Q: The target is a helix-turn-helix transcriptional regulator from Actinomycetes, with this sequence: MPQLPTGAAFPAFVRGARLRANMTQDELAQSVRKSRRWVHDLESGKVDPSLGAAIDVAAVLGFTVSLDPSKRSDVLDEMFEHL

The starting binder is an antibody Fv, numbered sequentially along each chain: VH: QVQLVQSGAEVKKPGSSVKVSCKASGGFRFIRAMGWVRQAPGQGLEWVGSVDLRDGETNYARKFQGRVTITADKSSNIAYMELTSLRFEDTAVYYCARHRFIDVDDNSGYVSETMDVWGQGTTVTVSS VL: QSALTQPPSASGSPGQSVTISCTGTYNDIEEGYFFSWYQQHAGKVPKLMIFEDKPMSSGVPDRFSGSKSGNTASLTVSGLQAEDEADYYCSSYDDSLEKDVFGGGTKLTVL

Here is the predicted structure of the unmutated complex.
Amino acid sequence: MPQLPTGAAFPAFVRGARLRANMTQDELAQSVRKSRRWVHDLESGKVDPSLGAAIDVAAVLGFTVSLDPSKRSDVLDEMFEHL
Amino acid sequence: QVQLVQSGAEVKKPGSSVKVSCKASGGFRFIRAMGWVRQAPGQGLEWVGSVDLRDGETNYARKFQGRVTITADKSSNIAYMELTSLRFEDTAVYYCARHRFIDVDDNSGYVSETMDVWGQGTTVTVSS
Amino acid sequence: QSALTQPPSASGSPGQSVTISCTGTYNDIEEGYFFSWYQQHAGKVPKLMIFEDKPMSSGVPDRFSGSKSGNTASLTVSGLQAEDEADYYCSSYDDSLEKDVFGGGTKLTVL
């Protein structure tokens, strides 16, 4: 599953996934209750989407968004185990 | 080009039900929402309701609440409108139409909706 | 009764201009009204012509224009032609209620 290190990677992900799906910007936009201009601005990094909009875009492109627990330092976990 | 093709004309008795189908050419891939509008003979357009084709959420005009059910089958790419407890005044042409989302200004990201692609209509006649 | 009010009829001679009005009657719509205009010839399906001031396809003749002042939209048909004889409906989408509403329609006659 692809991992996005920051929000800044999402525009390139959207464009790449949309093109691989042979989908126009207008087609993606209409699938997520947005305009073609919004998708253009998303893909160029001019708009920060709401979380709901980002999840919706990912779903249309064939991706699910998941949350994984962050990995804690093994040093800190080891310290807390001395009980 | 998206085309919406509806089921054929129906003649129904009062108190019965009708289920009208609407198939999207090329499937539902690029259609997020579908609306239903009716037109009684010699009358204007009347919104019946709509369905979100991804999550199945529906909205119905108050006049039809409790008698209408709008659904969609993603596997067949067909949307349905079922109207129960039919009355003579339900005689009308029933249209399905694709929603289109349009910017209301250049910069807000706020959109409104309209209906840009219409099916050919299904005549439903309620007669004894 | 419709929340959008249109005159039931309008008429003009070939080459003239006609304006059809559409007024929203609910005062508490937060974003105001955003209007669509549909043309319907007798026996035909409705065709989306105009959203606000924008033609919705290249097939919409330049003689069709939309404008708005407050809660009243206007569809102006200039240089009237015989084929413009049709019923015209305004509509609006209420985003807060996720519902559409149509005006009662205006029958345009070309004299």
């Amino acid at each position: 599953m692809p991992q996005l290190p920051t929000g800044a990677a999402f525009p390139a992900f959207v464009r790449g996934a949309r093109l691989r799906a042979n989908m126009t910007q207008d087609e993606l936009a209409q699938s997520v209750r947005k305009s073609r201009r919004w998708v253009h601005d998303l893909e160029s990094g001019k708009v920060d989407p709401s979380l709901g909009a980002a999840i919706d875009v990912a779903a249309v492109l064939g991706f699910t968004v998941s949350l994984d627990p962050s990995k804690r330092s093994d040093v800190l976990d080891e310290m807390f185990e001395h009980l | 080009q998206v085309q919406l093709v509806q089921s054929g004309a129906e003649v129904k008795k009062p108190g019965s039900s009708v289920k009208v189908s609407c198939k999207a050419s090329g499937g539902f891939r690029f259609i997020r929402a579908m609306g239903w509008v009716r037109q009684a003979p010699g009358q204007g357009l009347e919104w019946v309701g709509s369905v979100d084709l991804r999550d199945g959420e529906t909205n119905y005009a108050r006049k039809f609440q409790g008698r209408v059910t709008i659904t969609a089958d993603k596997s067949s790419n067909i949307a349905y409108m079922e109207l129960t407890s039919l009355r003579f005044e339900d005689t009308a042409v029933y249209y399905c139409a694709r929603h289109r989302f349009i910017d209301v200004d250049d910069n807000s990201g706020y959109v409104s909706e309209t209906m840009d692609v219409w099916g050919q209509g299904t005549t439903v006649t309620v007669s004894s | 009764q419709s929340a959008l009010t249109q005159p039931p009829s309008a008429s003009g001679s070939p080459g003239q201009s006609v304006t059809i009005s559409c007024t929203g009657t609910y005062n508490d719509i937060e974003e105001g009204y955003f209007f669509s205009w549909y043309q319907q010839h007798a026996g035909k399906v409705p065709k989306l012509m105009i959203f606000e001031d924008k033609p919705m396809s290249s097939g919409v003749p330049d003689r069709f224009s939309g404008s708005k002042s407050g809660n009243t939209a206007s569809l102006t048909v200039s240089g009237l032609q015989a084929e413009d004889e049709a019923d015209y409906y305004c509509s609006s989408y209420d985003d807060s209620l996720e519902k559409d509403v149509f005006g009662g329609g205006t029958k345009l006659t070309v004299l």

Where do they meet?

A: The heavy-chain CDRs cover target helices and loops, mainly from A21 to R37, plus D56. Every structure and outcome here is a computed prediction, with no assay behind it. Each variant is compared with the parent, the best design so far.

Q: Suppose heavy-chain R29K+F101P+V111P were present. Would binding be poorer?

A: Yes, far poorer by prediction, with no reliable pose. In the parent, R29 hydrogen-bonds to target A21 and S31, V111 touches target K34, and F101 lies against target Q30 and R33. Proline lacks an amide hydrogen and could disrupt F101's backbone bond to Q30, but no swap is isolated.

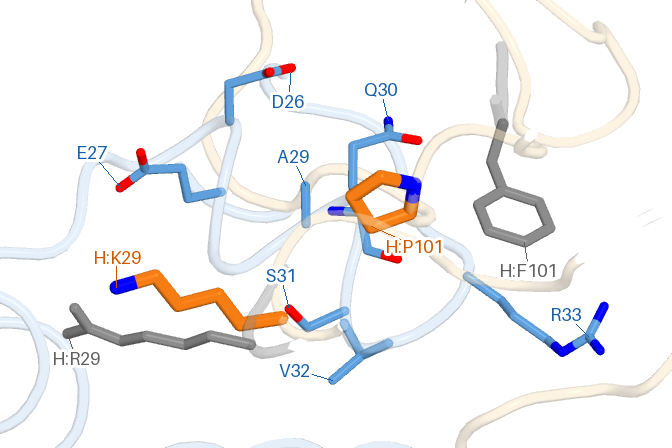
Heavy-chain F101P and R29K, overlaid on the parent's pose near target Q30, S31 and R33, with old side chains gray, new ones orange and target residues blue. These views use one predicted model apiece and draw its polar contacts as dashes; the description keeps to bonds found in a majority of the models.

Q: Is heavy-chain D52Y+V111D a gain-of-affinity change?

A: No, predicted affinity drops sharply, and the pose is uncertain. Tyrosine cannot keep D52's salt bridge to target R33, and aspartate puts charge where valine meets target K34. Either could be responsible.

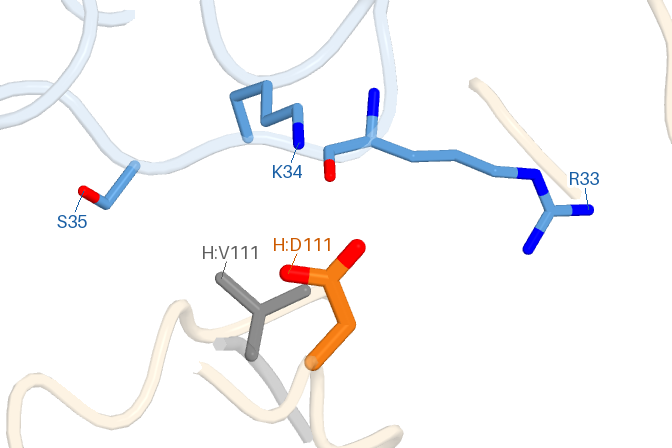
Heavy-chain V111D, overlaid on the parent's pose beside target R33, K34 and S35.

Q: Does heavy-chain R54L+D55Y+D106E strengthen binding?

A: Yes, modelled binding strengthens, and this becomes the parent. Position 54 trades a salt bridge with target D56 for nonpolar contact with target V60. Y55 rests against target D56 and hydrogen-bonds to it, replacing an aspartate that had no steady contact and may have repelled it. E106 only grazes target R37, losing a salt bridge and backbone bond, so the gain plausibly comes from the other two.

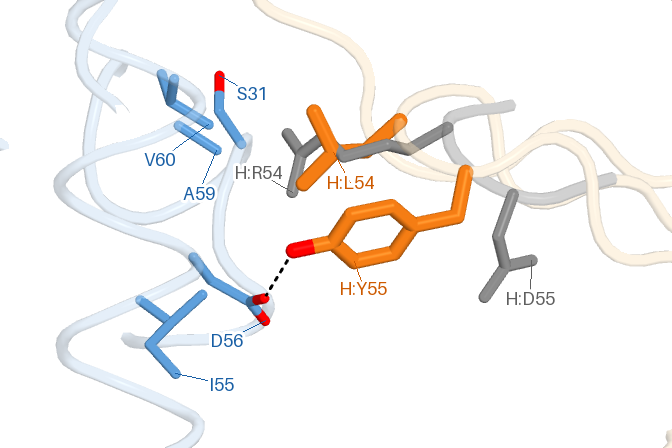
Heavy-chain R54L and D55Y near target D56, A59 and V60.

Q: True or false: heavy-chain F30P+D52Y binds less tightly than the parent.

A: True, much less tightly in the prediction, with no dependable pose. Proline removes the ring lying against target M23 and E27, and tyrosine again removes the acid facing target R33.

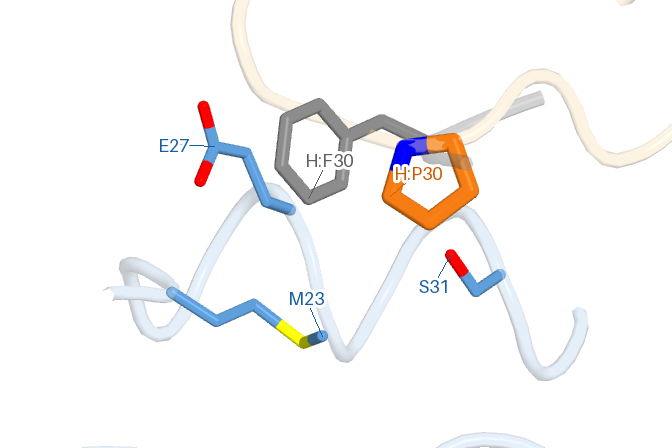
Heavy-chain F30P, overlaid on the parent's pose near target M23 and E27.

Q: Characterise the effect of heavy-chain D52F.

A: Strongly unfavourable: predicted binding suffers and the complex cannot be placed reliably. This swap alone suffices, perhaps because a bulky ring fits badly where a small acid meets target R33.

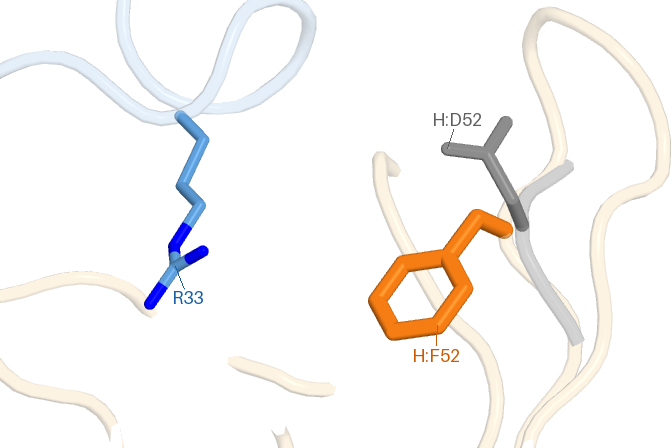
Heavy-chain D52F beside target R33.

Q: With heavy-chain I31L+D52N+F101E, would the antibody be a poorer binder?

A: Yes, a far poorer one is predicted, without a trustworthy pose. I31 only brushes target S31, so likelier causes are neutralising D52 or replacing F101's ring against target Q30 and R33.

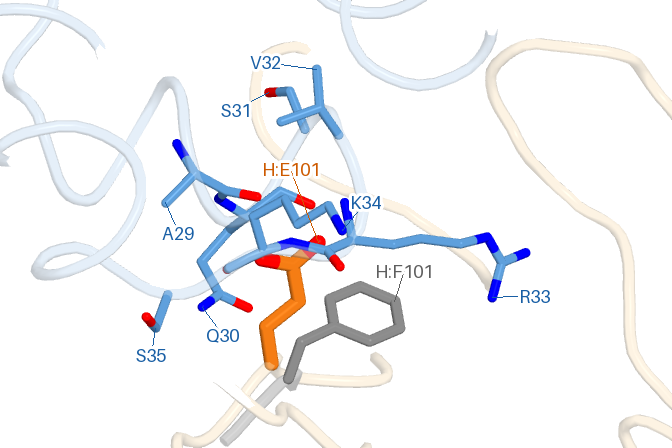
Heavy-chain F101E, overlaid on the parent's pose near target Q30 and R33.

Q: Is heavy-chain F101L a gain-of-affinity swap?

A: No, computed affinity falls steeply and no clear pose emerges. Leucine is still hydrophobic, which suggests that target Q30 and R33 need the broad, flat ring.

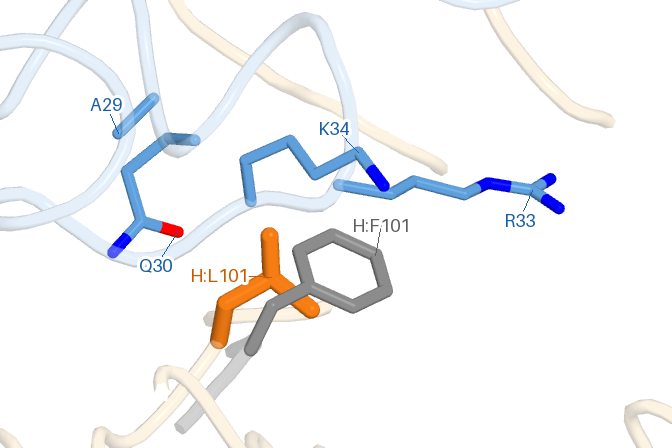
Heavy-chain F101L near target Q30 and R33.

Q: Does heavy-chain M115L strengthen binding?

A: No, predicted binding stays about the same, and the parent stands. Neither side chain makes lasting contact with the target.

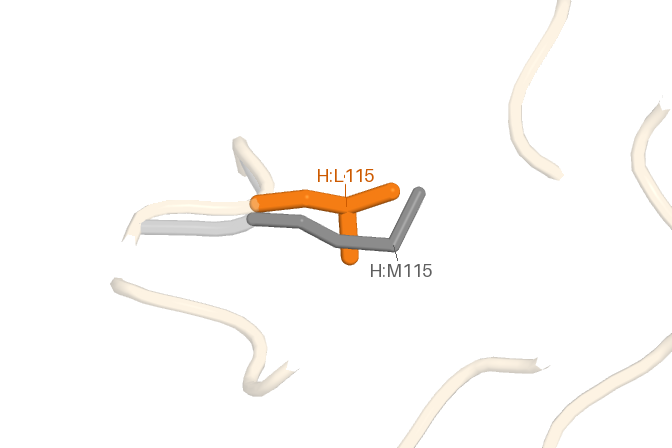
Heavy-chain M115L, with no target residue close enough to draw.

Q: True or false: heavy-chain R29I+R100G binds less tightly.

A: True, by a wide predicted margin, and the pose is unresolved. Isoleucine cannot supply R29's side-chain hydrogen bond to target A21's backbone. Glycine gives up R100's salt bridge to target D26 and contact with Q30.

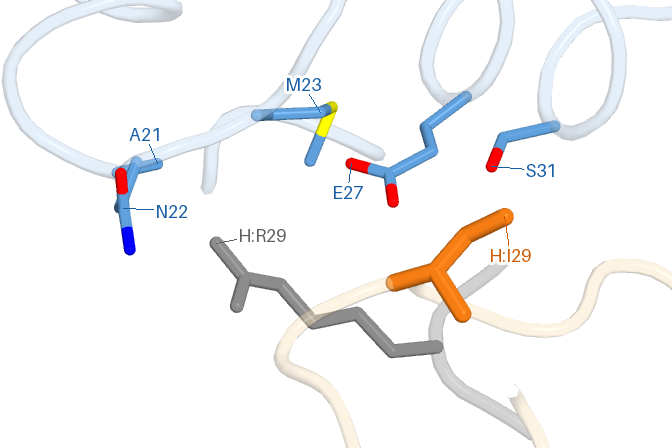
Heavy-chain R29I near target A21, M23 and S31.

Q: What is the effect of heavy-chain R100D?

A: Very unfavourable in the model, with no credible pose. An acid replaces the salt-bridge partner of target D26, so repulsion is a likely cause.

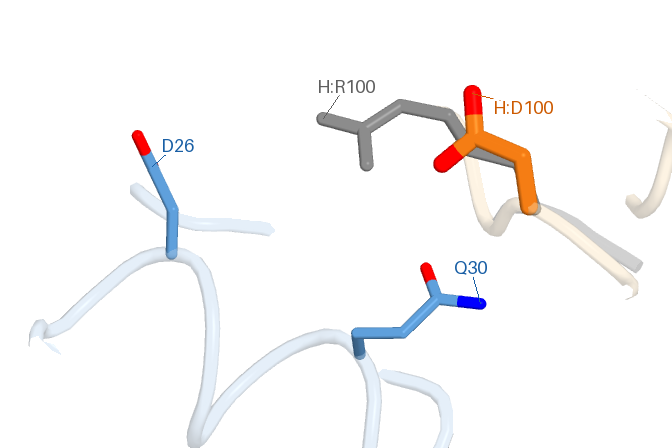
Heavy-chain R100D near target D26 and Q30.

Q: Suppose heavy-chain A33I were present. Would binding be poorer?

A: No, it is predicted to be better, and the swap is kept. Isoleucine presses against target R33, which alanine hardly reaches. Light-chain Y93 gains a hydrogen bond to that arginine, and heavy-chain R29 meets target M23. Heavy-chain D52 loses its salt bridge, so the earlier losses there may reflect fit as well as charge.

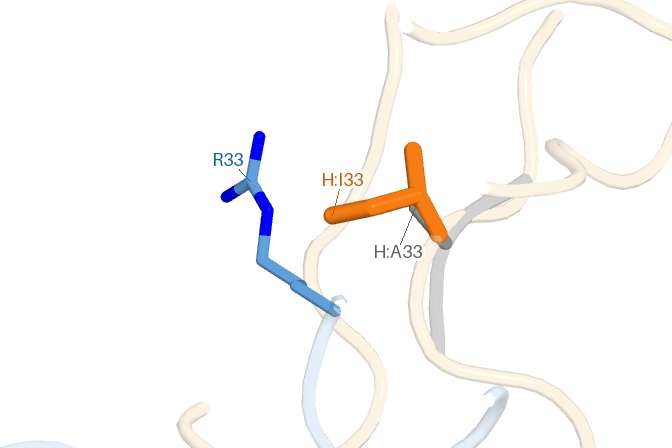
Heavy-chain A33I beside target R33.

Q: Is heavy-chain R29K+I31R+R100K a gain-of-affinity change?

A: No, it greatly reduces predicted affinity. R31 reaches target Q30, but K29 loses the bonds to target A21 and S31, and K100 loses the bridge to target D26. Keeping the charge does not preserve arginine's contacts here.

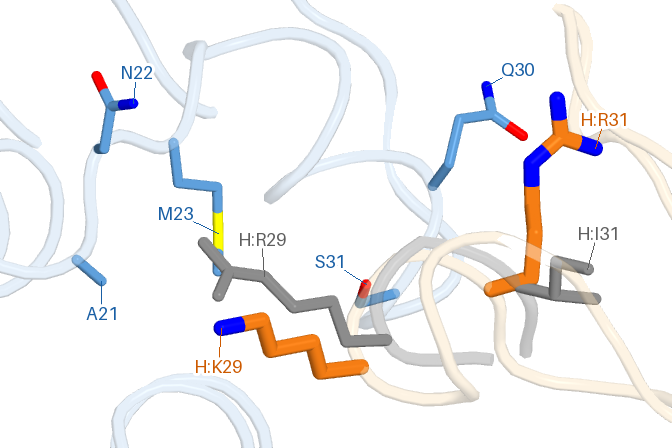
Heavy-chain R29K and I31R near target A21, Q30 and S31.

Q: Does heavy-chain G109Y + light-chain E31R strengthen binding?

A: Yes, predicted binding is stronger, and both swaps join the parent. Where glycine only skims target K34, tyrosine lies against target R37, W38, D41 and V47 and hydrogen-bonds to D41. Heavy-chain D105, E106 and S108 gain backbone bonds to target R37, while D103 loses its bond to target S35. Light-chain position 31 has no steady contact either way, so tyrosine is the likelier contributor, though untested alone.

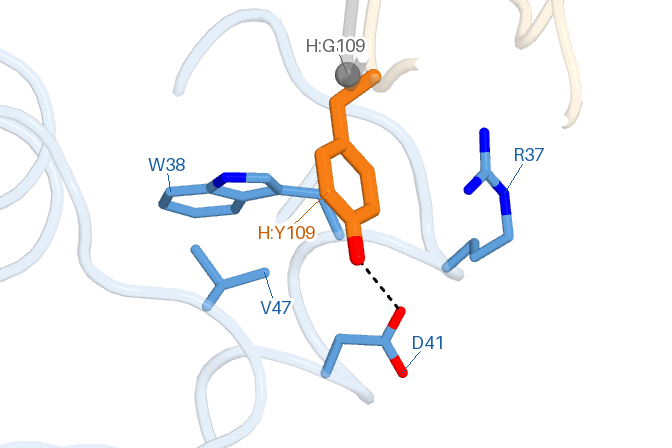
Heavy-chain G109Y among target R37, W38, D41 and V47.

Q: True or false: heavy-chain R32K+Y55T+Y109R binds less tightly.

A: True, modelled binding is far weaker. K32 still touches target S31 but loses the bridge to target D56. T55 lets go of D56 too, and R109 abandons the patch around target W38. The blame cannot be divided.

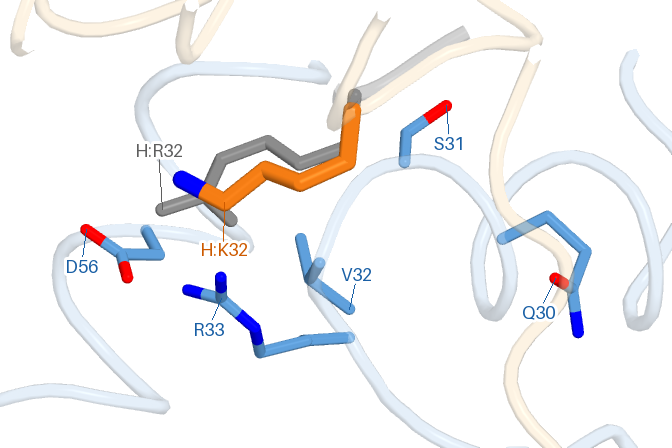
Heavy-chain R32K near target S31, R33 and D56.

Q: Characterise the effect of heavy-chain F30L+Y55N+R100K.

A: Neutral: predicted binding is about unaltered, and the parent stays. L30 keeps target E27 but loses M23, N55 leaves target D56, and K100 drops the bridge to target D26. The contacts do not explain this tolerance, but it suggests R100K is not the sole cause of the earlier loss.

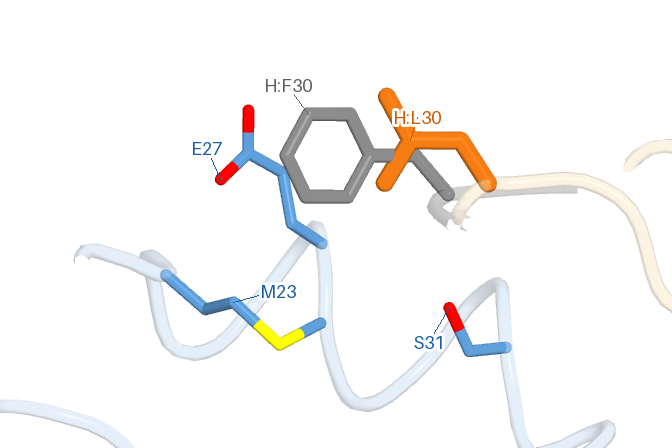
Heavy-chain F30L near target M23 and E27.

Q: Would heavy-chain R32L make a poorer binder?

A: No, one about as good by prediction, so it is not adopted. Leucine nestles against target S31, V32 and R33, perhaps offsetting the lost bridge to target D56 and lost hydrogen bonds to target A21 and S31.

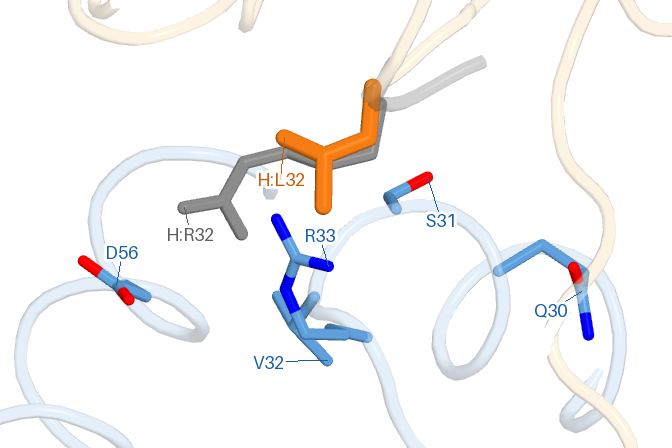
Heavy-chain R32L near target S31, V32, R33 and D56.

Q: Does heavy-chain I33A+S112T + light-chain D100F raise affinity?

A: No, computed affinity is roughly unchanged, and the parent remains. Alanine withdraws from target R33, which loses light-chain Y93 but regains heavy-chain D52. The other swaps make no steady contact. Isoleucine's advantage may therefore depend on context.

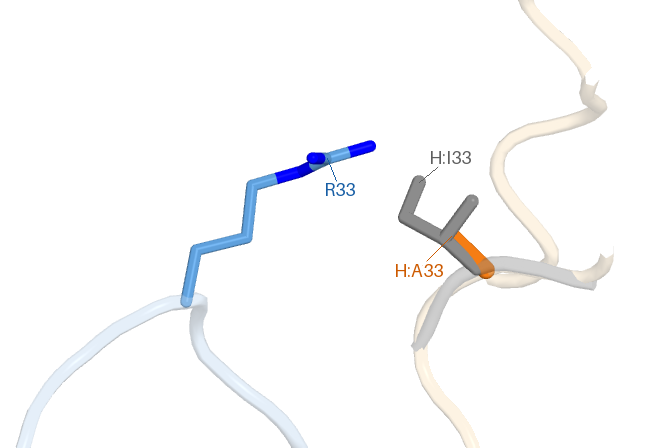
Heavy-chain I33A beside target R33.

Q: Which design comes out best?

A: The one with heavy-chain A33I+R54L+D55Y+D106E+G109Y and light-chain E31R. It is predicted to bind far better than the start, with a confidently modelled interface: VH: QVQLVQSGAEVKKPGSSVKVSCKASGGFRFIRIMGWVRQAPGQGLEWVGSVDLLYGETNYARKFQGRVTITADKSSNIAYMELTSLRFEDTAVYYCARHRFIDVDENSYYVSETMDVWGQGTTVTVSS VL: QSALTQPPSASGSPGQSVTISCTGTYNDIERGYFFSWYQQHAGKVPKLMIFEDKPMSSGVPDRFSGSKSGNTASLTVSGLQAEDEADYYCSSYDDSLEKDVFGGGTKLTVL

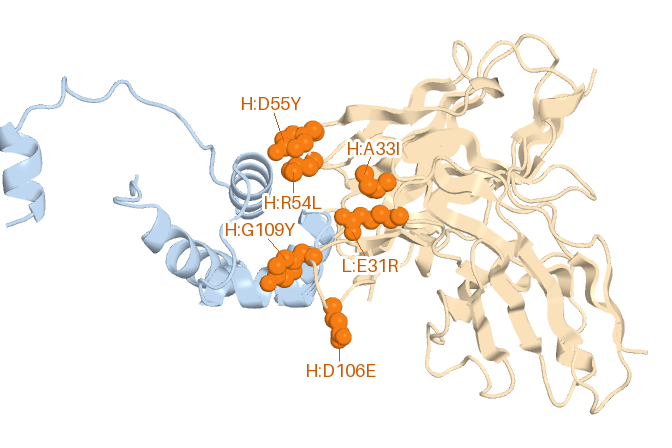
The final complex, target pale blue and binder pale orange, with side chains that differ from the start as orange spheres.

Q: What does this target want from a binder?

A: The predictions favor surrounding target R33 with an aromatic ring at heavy-chain 101 and acids at 52 and 113, helped by heavy-chain I33 and light-chain Y93. They favor a positive side chain at heavy-chain 100, facing target D26, and arginine at heavy-chain 29, although that position is never changed alone.

The gains accompany larger or less polar heavy-chain contacts: leucine at 54 against target V60, tyrosine at 55 against D56, and tyrosine at 109 against W38 and D41. Heavy-chain 30, 32 and 55 appear to allow some latitude. The clearest things to avoid, all in the heavy chain, are a bulky ring at 52, an acid at 100, and losing the ring at 101.